User: How can a nanobody cover a site where oily and aromatic side chains sit among charged and polar ones, spread over helices, strands and loops? The target is a DUF493 domain-containing protein, possibly just one domain of it.

Target sequence: MDKKIEEFYERLKVELDNSNNWPAEYLFKFIVPTVDDNVMRVENAFDCMGAVIKTTKSKTGKFTSVSVDVTMKNADEIIAKYQEVGTIKGIVSL

Starting nanobody: EVQLVESGGGVVQPGGSLRLSCAASGFDFSYYAMYWYRQAAGIERELIARIKRDGSAYYVDSVKGRFTISRDNSENTMYLQMNSLRAEDTGLYYCAKFQISIARLSLYLIWGQGTLVTVSS

Co-folded model of the target and the binder:
Amino acid sequence: MDKKIEEFYERLKVELDNSNNWPAEYLFKFIVPTVDDNVMRVENAFDCMGAVIKTTKSKTGKFTSVSVDVTMKNADEIIAKYQEVGTIKGIVSL
Amino acid sequence: EVQLVESGGGVVQPGGSLRLSCAASGFDFSYYAMYWYRQAAGIERELIARIKRDGSAYYVDSVKGRFTISRDNSENTMYLQMNSLRAEDTGLYYCAKFQISIARLSLYLIWGQGTLVTVSS
């Protein structure tokens, strides 16, 4: 399991570097259950980064989409953010 | 859903030109690199060009100097201008983007349907 995760992020890093010249804006998209402080926890992960954050609730209100447009220094920083917010129960990182 | 639709393929003589288009929808096009691949008979699809978000381009050696990749982010469209076409350029041309799913630990290419380019005298 740890090796599968490491191999995935290694492949993602290659594609991130192929897709952009860093530093550059990157668009994160997350879906979280609309419970507890999940939206605030995603927002807090990007505090003081000059991020532009947009939230949209699902029709039933059970889930919230969170889009974060933020300047990222390199692919490793992007991966670290996926790992940081990935600890939120029920989160889907797109 | 993500959709990629290629057009502009056709039959052309050696030395001729074609311009391919890839119309994209279902994602935030301006945030993603886009790719052109081609597939000749009996060969796996091969990368021929990539364009980054900022418009900077990569080409494989066999097309460098003859092909130009470009994008129009306001129209969600990528282009491939193919000049000085040769018989070996014959094949199906696909546009592609990477689909990323962190939750599924998956990273794979999504393809269009392909547009056929035939270079023959």

Advisor: It has to bury greasy surface without leaving polar groups short of partners. The target presents F8, L12 and E15 on a helix, E25, L27 and D69 on strands, and N21 and S93 in loops. Numbering runs sequentially along each chain, with no antibody scheme. All structures and outcomes here are computed rather than measured, with each effect judged by how a modelled interface scores.

User: The first round changes the nanobody's R to H at position 50. What happens?

Advisor: The substitution is predicted to be harmless but brings no gain, so the starting sequence remains the working design. In CDR2, H50 keeps the hydrogen bond to the backbone of target N18, though it no longer packs against that residue.

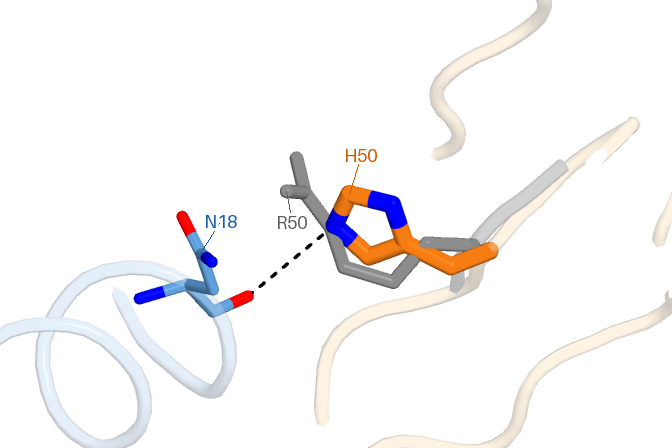
R to H at position 50, with the old side chain gray, the new one orange and target N18 blue. Throughout, dashed lines are the polar contacts of just the one model drawn; a bond that most other predictions lack is treated as absent in the text.

User: And K to R at position 52?

Advisor: This is superior by the score and becomes the working design. The CDR2 residue's hydrogen bond to the target backbone moves from D17 to N18, and it now rests against target N21 as well as bonding to it. Arginine's broad, flat tip may suit this polar turn.

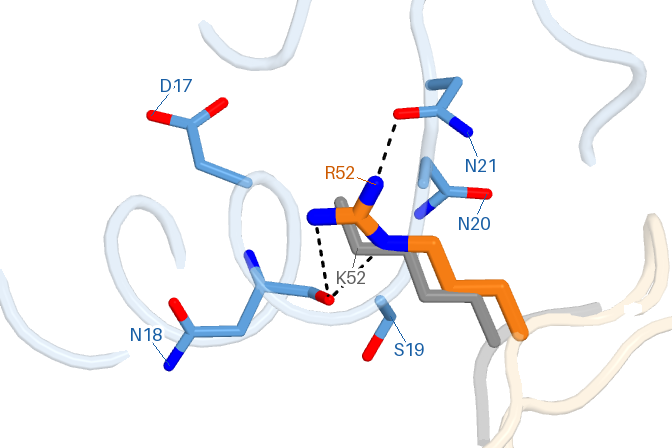
K to R at position 52, with target D17 through N21.

User: What about Y to F at position 31, Y to N at position 35 and S to N at position 101?

Advisor: Together they are predicted to be helpful, and all are carried forward. In CDR1, F31 still lies against target L27 and D69 but cannot hydrogen-bond to D69, while N35 gives up a bond to target E15. In CDR3, N101 adds a faint touch on target L94. Nearby, binder R53 gains a salt bridge to target D69. This round cannot divide the credit.

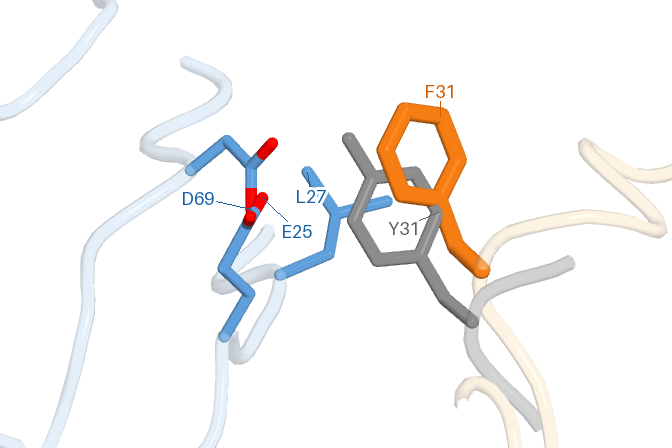
Y to F at position 31, with target E25, L27 and D69.

User: Next come N to S at position 101, S to T at position 106 and L to P at position 107.

Advisor: The result is far inferior by the score. Binder L107 packs on target R11 and E15 and bonds to R11 through its backbone; P107 loses that bond and E15, meeting target F8 instead. The other two positions only graze the target. Proline may distort CDR3, though its effect is not isolated.

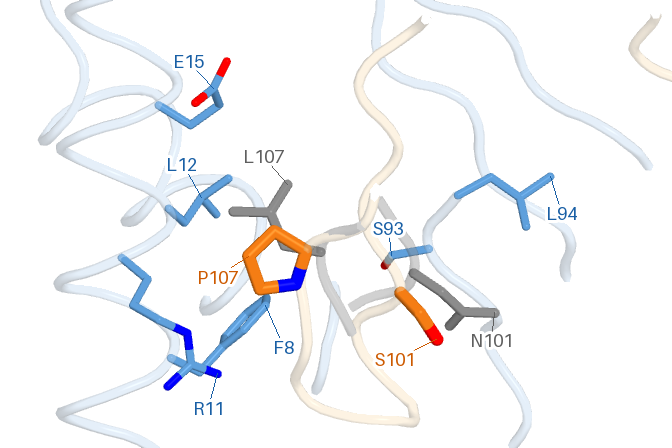
L to P at position 107 and N to S at position 101, with target F8, R11, E15 and S93.

User: How does I to M at position 102 fare?

Advisor: It is predicted to be harmful. Both side chains reach from CDR3 to target F8, Y9, Y82 and S93, but M102 loses a backbone-to-backbone hydrogen bond with S93. The stiffer isoleucine may hold the loop in better register.

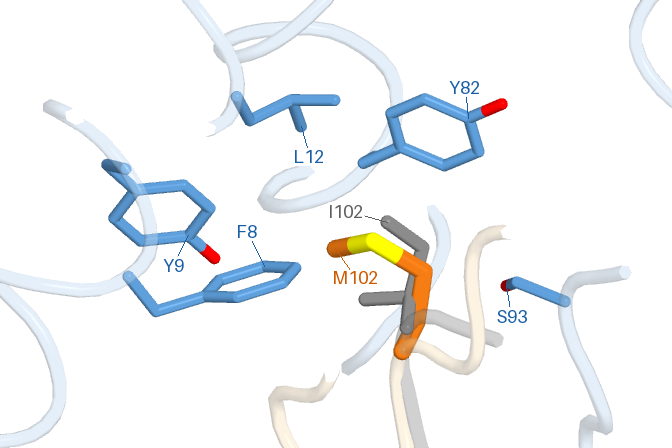
I to M at position 102, with target F8, Y9, Y82 and S93.

User: And F to H at position 31, F to M at position 98 and N to S at position 101?

Advisor: By the score, this is inferior to the working design. H31 lets go of target L27 and D69, M98 still meets target E15, and S101 brushes only target F8. A polar ring may be a poor partner for L27, but any of the substitutions could contribute.

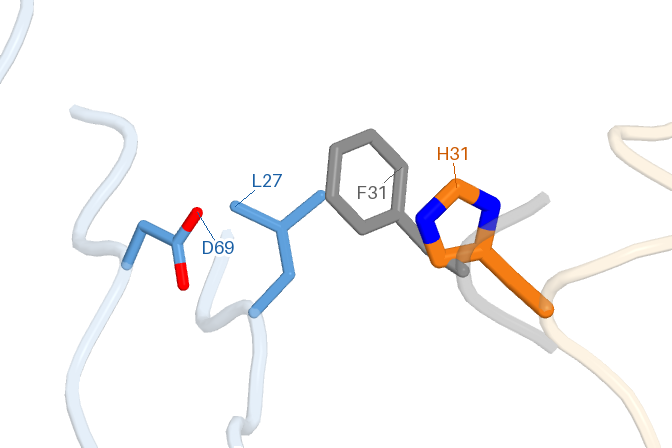
F to H at position 31, with target L27 and D69.

User: What does I to L at position 102 do?

Advisor: The prediction is that it is harmful. Leucine keeps the same target neighbours yet, like methionine, loses the backbone bond to target S93. Since leucine and isoleucine are isomers, shape appears to matter beyond greasiness.

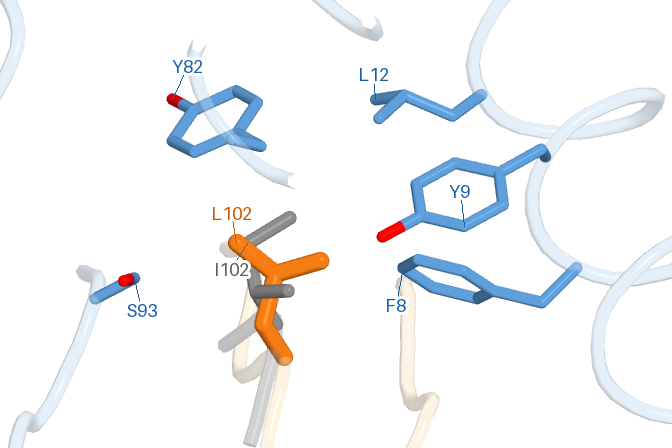
I to L at position 102, with target F8, Y9, Y82 and S93.

User: Now R to I at position 53, N to P at position 101 and I to V at position 102.

Advisor: This set is predicted to be very harmful. I53 forfeits the salt bridges to target E25 and D69, contacting target S19 and N20 instead. V102 keeps its backbone bond but no longer reaches target Y9, and P101 only skims target S93. Lost charge pairing, thinner packing and a constrained loop are all plausible causes.

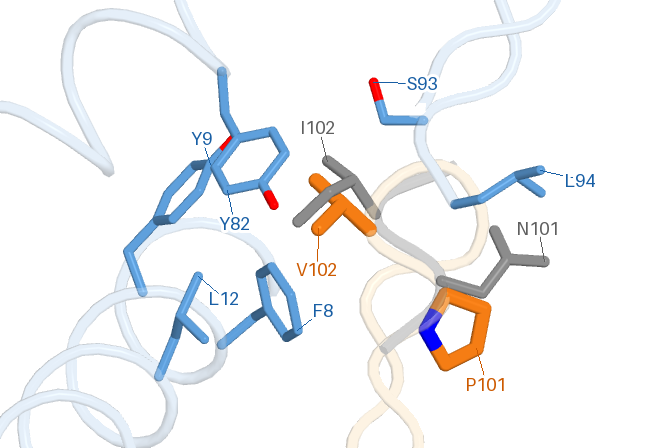
I to V at position 102 and N to P at position 101, with target F8, Y9, Y82 and S93.

User: What about D to S at position 54, F to A at position 98 and L to G at position 105?

Advisor: The score puts it far below the working design. Binder L105 covers target K4, I5 and F8, whereas G105 hardly reaches F8. A98 still meets target E15, and S54 loses only a slight touch on target N21. Uncovering the helix is a likely cost, though not a proven one.

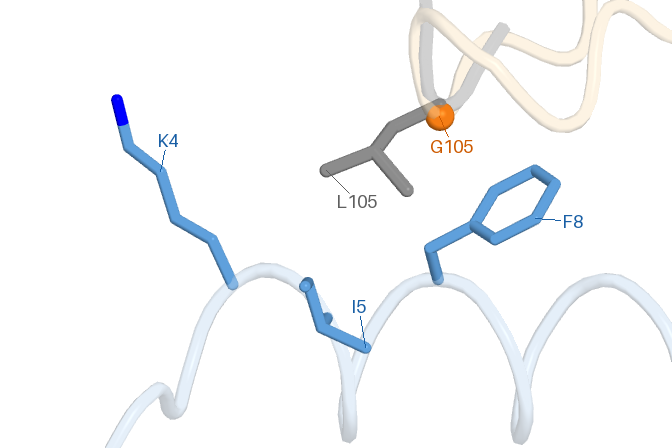
L to G at position 105, with target K4, I5 and F8.

User: And F to Y at position 98?

Advisor: It is level by the score and is not kept. Either ring lies against target E15, and the added hydroxyl finds no hydrogen bond on the target.

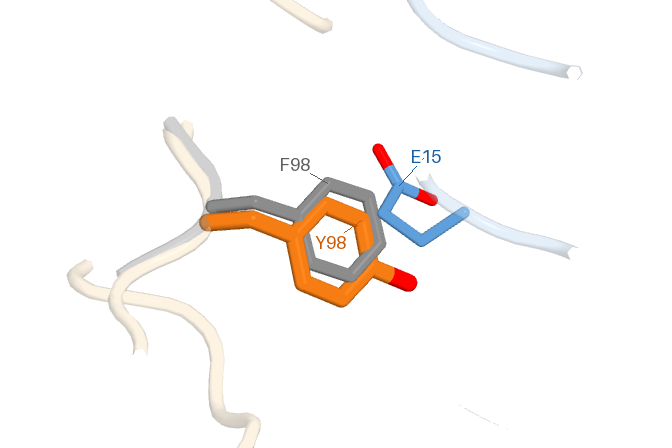
F to Y at position 98, with target E15.

User: How about R to K at position 53?

Advisor: This is predicted to be harmless, with no advantage, so R53 stays. Lysine loses the salt bridges to target E25 and D69, but keeps the bond to the E25 backbone and adds one to target N20. New hydrogen bonds elsewhere may compensate, so those bridges seem replaceable.

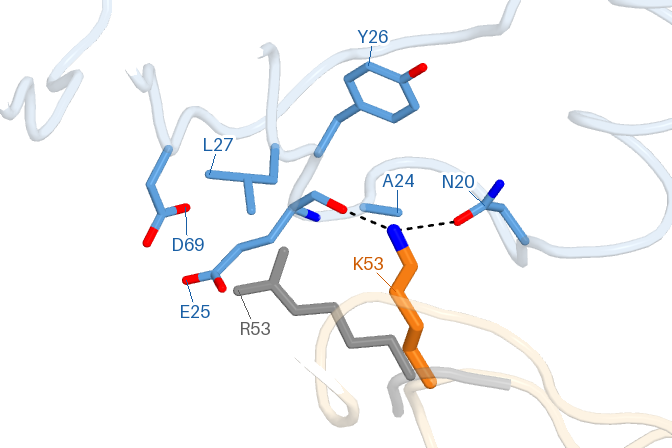
R to K at position 53, with target N20, E25 and D69.

User: This round has Q to E at position 99, N to D at position 101 and L to G at position 105.

Advisor: The combination is inferior by the score. Position 99 has no stable contact either way, D101 grazes only target F8, and G105 again gives up the packing on target K4, I5 and F8. Binder I102 and L107 also lose their backbone bonds to the target, suggesting a loosened CDR3.

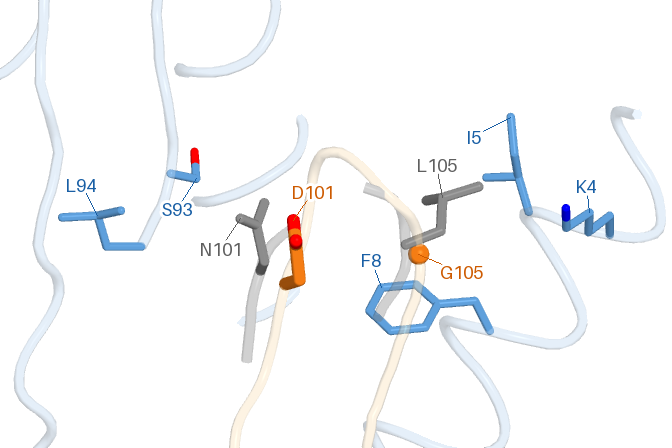
L to G at position 105 and N to D at position 101, with target K4, I5, F8, S93 and L94.

User: What happens with S to P at position 106?

Advisor: It is predicted to be severely harmful. Both residues barely reach the target, so the contacts do not explain the drop. Proline may restrict a backbone shape that CDR3 needs.

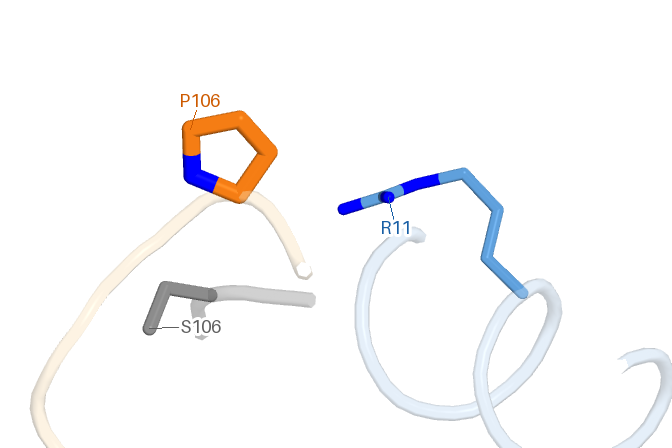
S to P at position 106 near target R11, with the old binder laid onto the new pose.

User: And F to M at position 31, D to S at position 54 and L to Y at position 107?

Advisor: That design is far inferior by the score. Y107 gains target F8 but loses target E15 and the backbone bond to target R11. M31 keeps target L27 without D69, and S54 leaves target N21. Tyrosine may be too bulky here, but the blame could be shared.

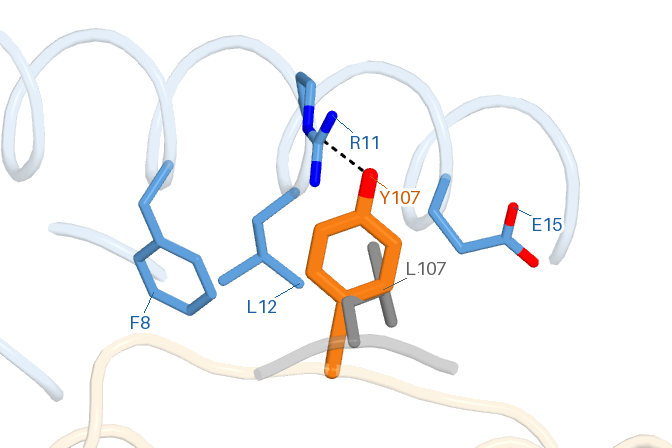
L to Y at position 107, with target F8, R11, L12 and E15.

User: What about L to V at position 105?

Advisor: Valine is predicted to be harmful. It retains target I5 and F8 but loses K4, which suggests that leucine's longer reach is useful on this helix.

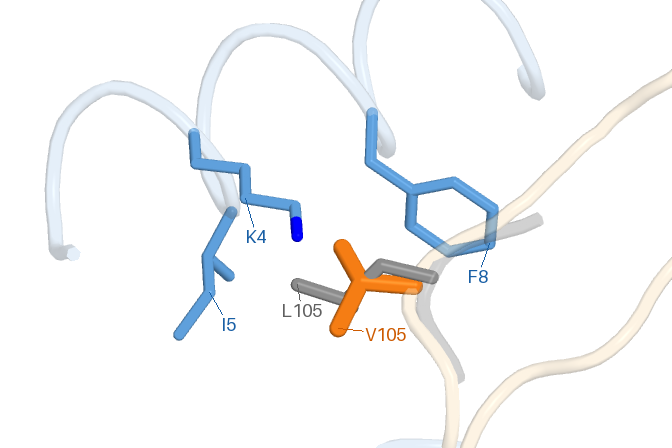
L to V at position 105, with target K4, I5 and F8.

User: And F to L at position 98?

Advisor: Leucine is superior by the score and joins the working design. It packs on target E15 as before, but binder A103 now meets target V92 and forms a backbone bond with target S93, while binder L107 reaches target L12. A compact, branched side chain may let CDR3 settle more closely.

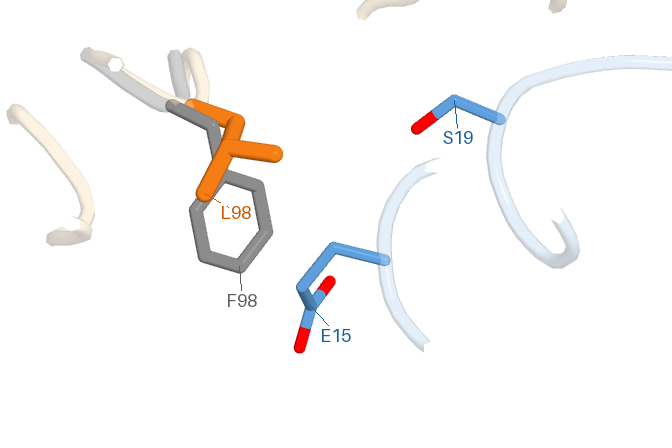
F to L at position 98, with target E15 and S19.

User: How does N to S at position 101 fare alone?

Advisor: This reversion is predicted to be harmful. Serine loses the light touch on target L94, and binder A103 comes away from target V92. Asparagine may support the loop's shape despite making little contact itself.

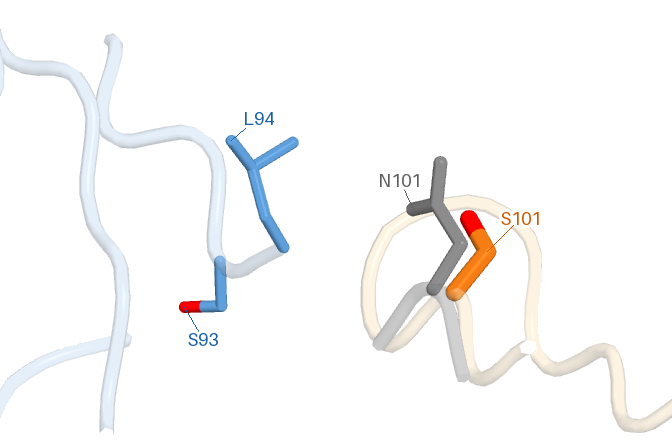
N to S at position 101, with target S93 and L94.

User: And I to Q at position 102?

Advisor: By the score, it is far inferior. Q102 keeps isoleucine's contacts and adds a hydrogen bond to target Y9, but binder A103 loses its backbone bond to target S93. Burying an amide among aromatic rings probably costs more than the new bond repays.

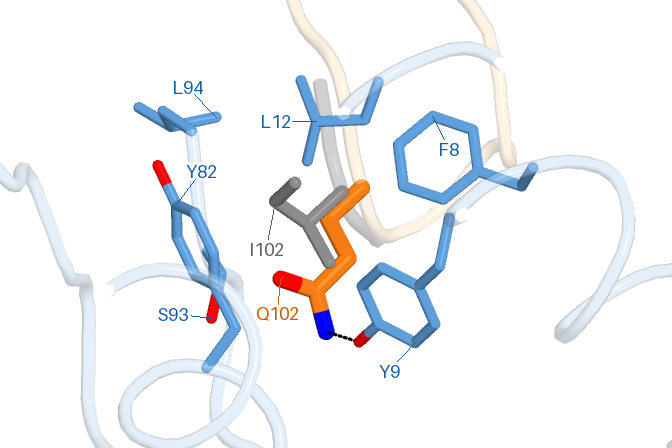
I to Q at position 102, with target F8, Y9, Y82 and S93.

User: Which design is best overall?

Advisor: It is the one carrying Y to F at position 31, Y to N at position 35, K to R at position 52, F to L at position 98 and S to N at position 101. It is far superior to the start by the score, and its interface is predicted with confidence.

Final nanobody: EVQLVESGGGVVQPGGSLRLSCAASGFDFSFYAMNWYRQAAGIERELIARIRRDGSAYYVDSVKGRFTISRDNSENTMYLQMNSLRAEDTGLYYCAKLQINIARLSLYLIWGQGTLVTVSS

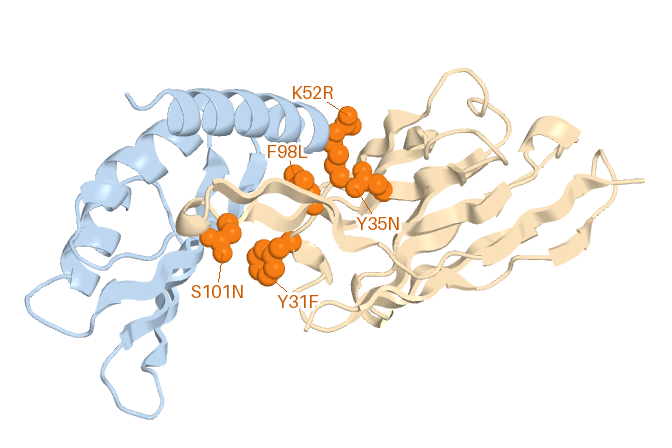
The whole final complex, with the target pale blue, the binder pale orange and side chains that differ from the start as orange spheres.

User: So what does this target want from a binder?

Advisor: The predictions favor a CDR3 rich in branched, oily side chains. Binder I102 sits among target F8, Y9 and Y82, while binder L98, I100, L105 and L107 line the helix. Backbone bonds to target S93 and R11 fasten this loop, and asparagine is preferred to serine at position 101.

On the polar side, they favor binder R52 against target N18 through N21, and accept arginine or lysine at position 53 near target E25. Binder F31 covers target L27, though its individual benefit is not isolated.

They argue against methionine, leucine or especially glutamine at position 102, shorter side chains at 105, and proline at 106. Proline at 101 or 107 and tyrosine at 107 are also suspect, but only on the evidence of combined substitutions.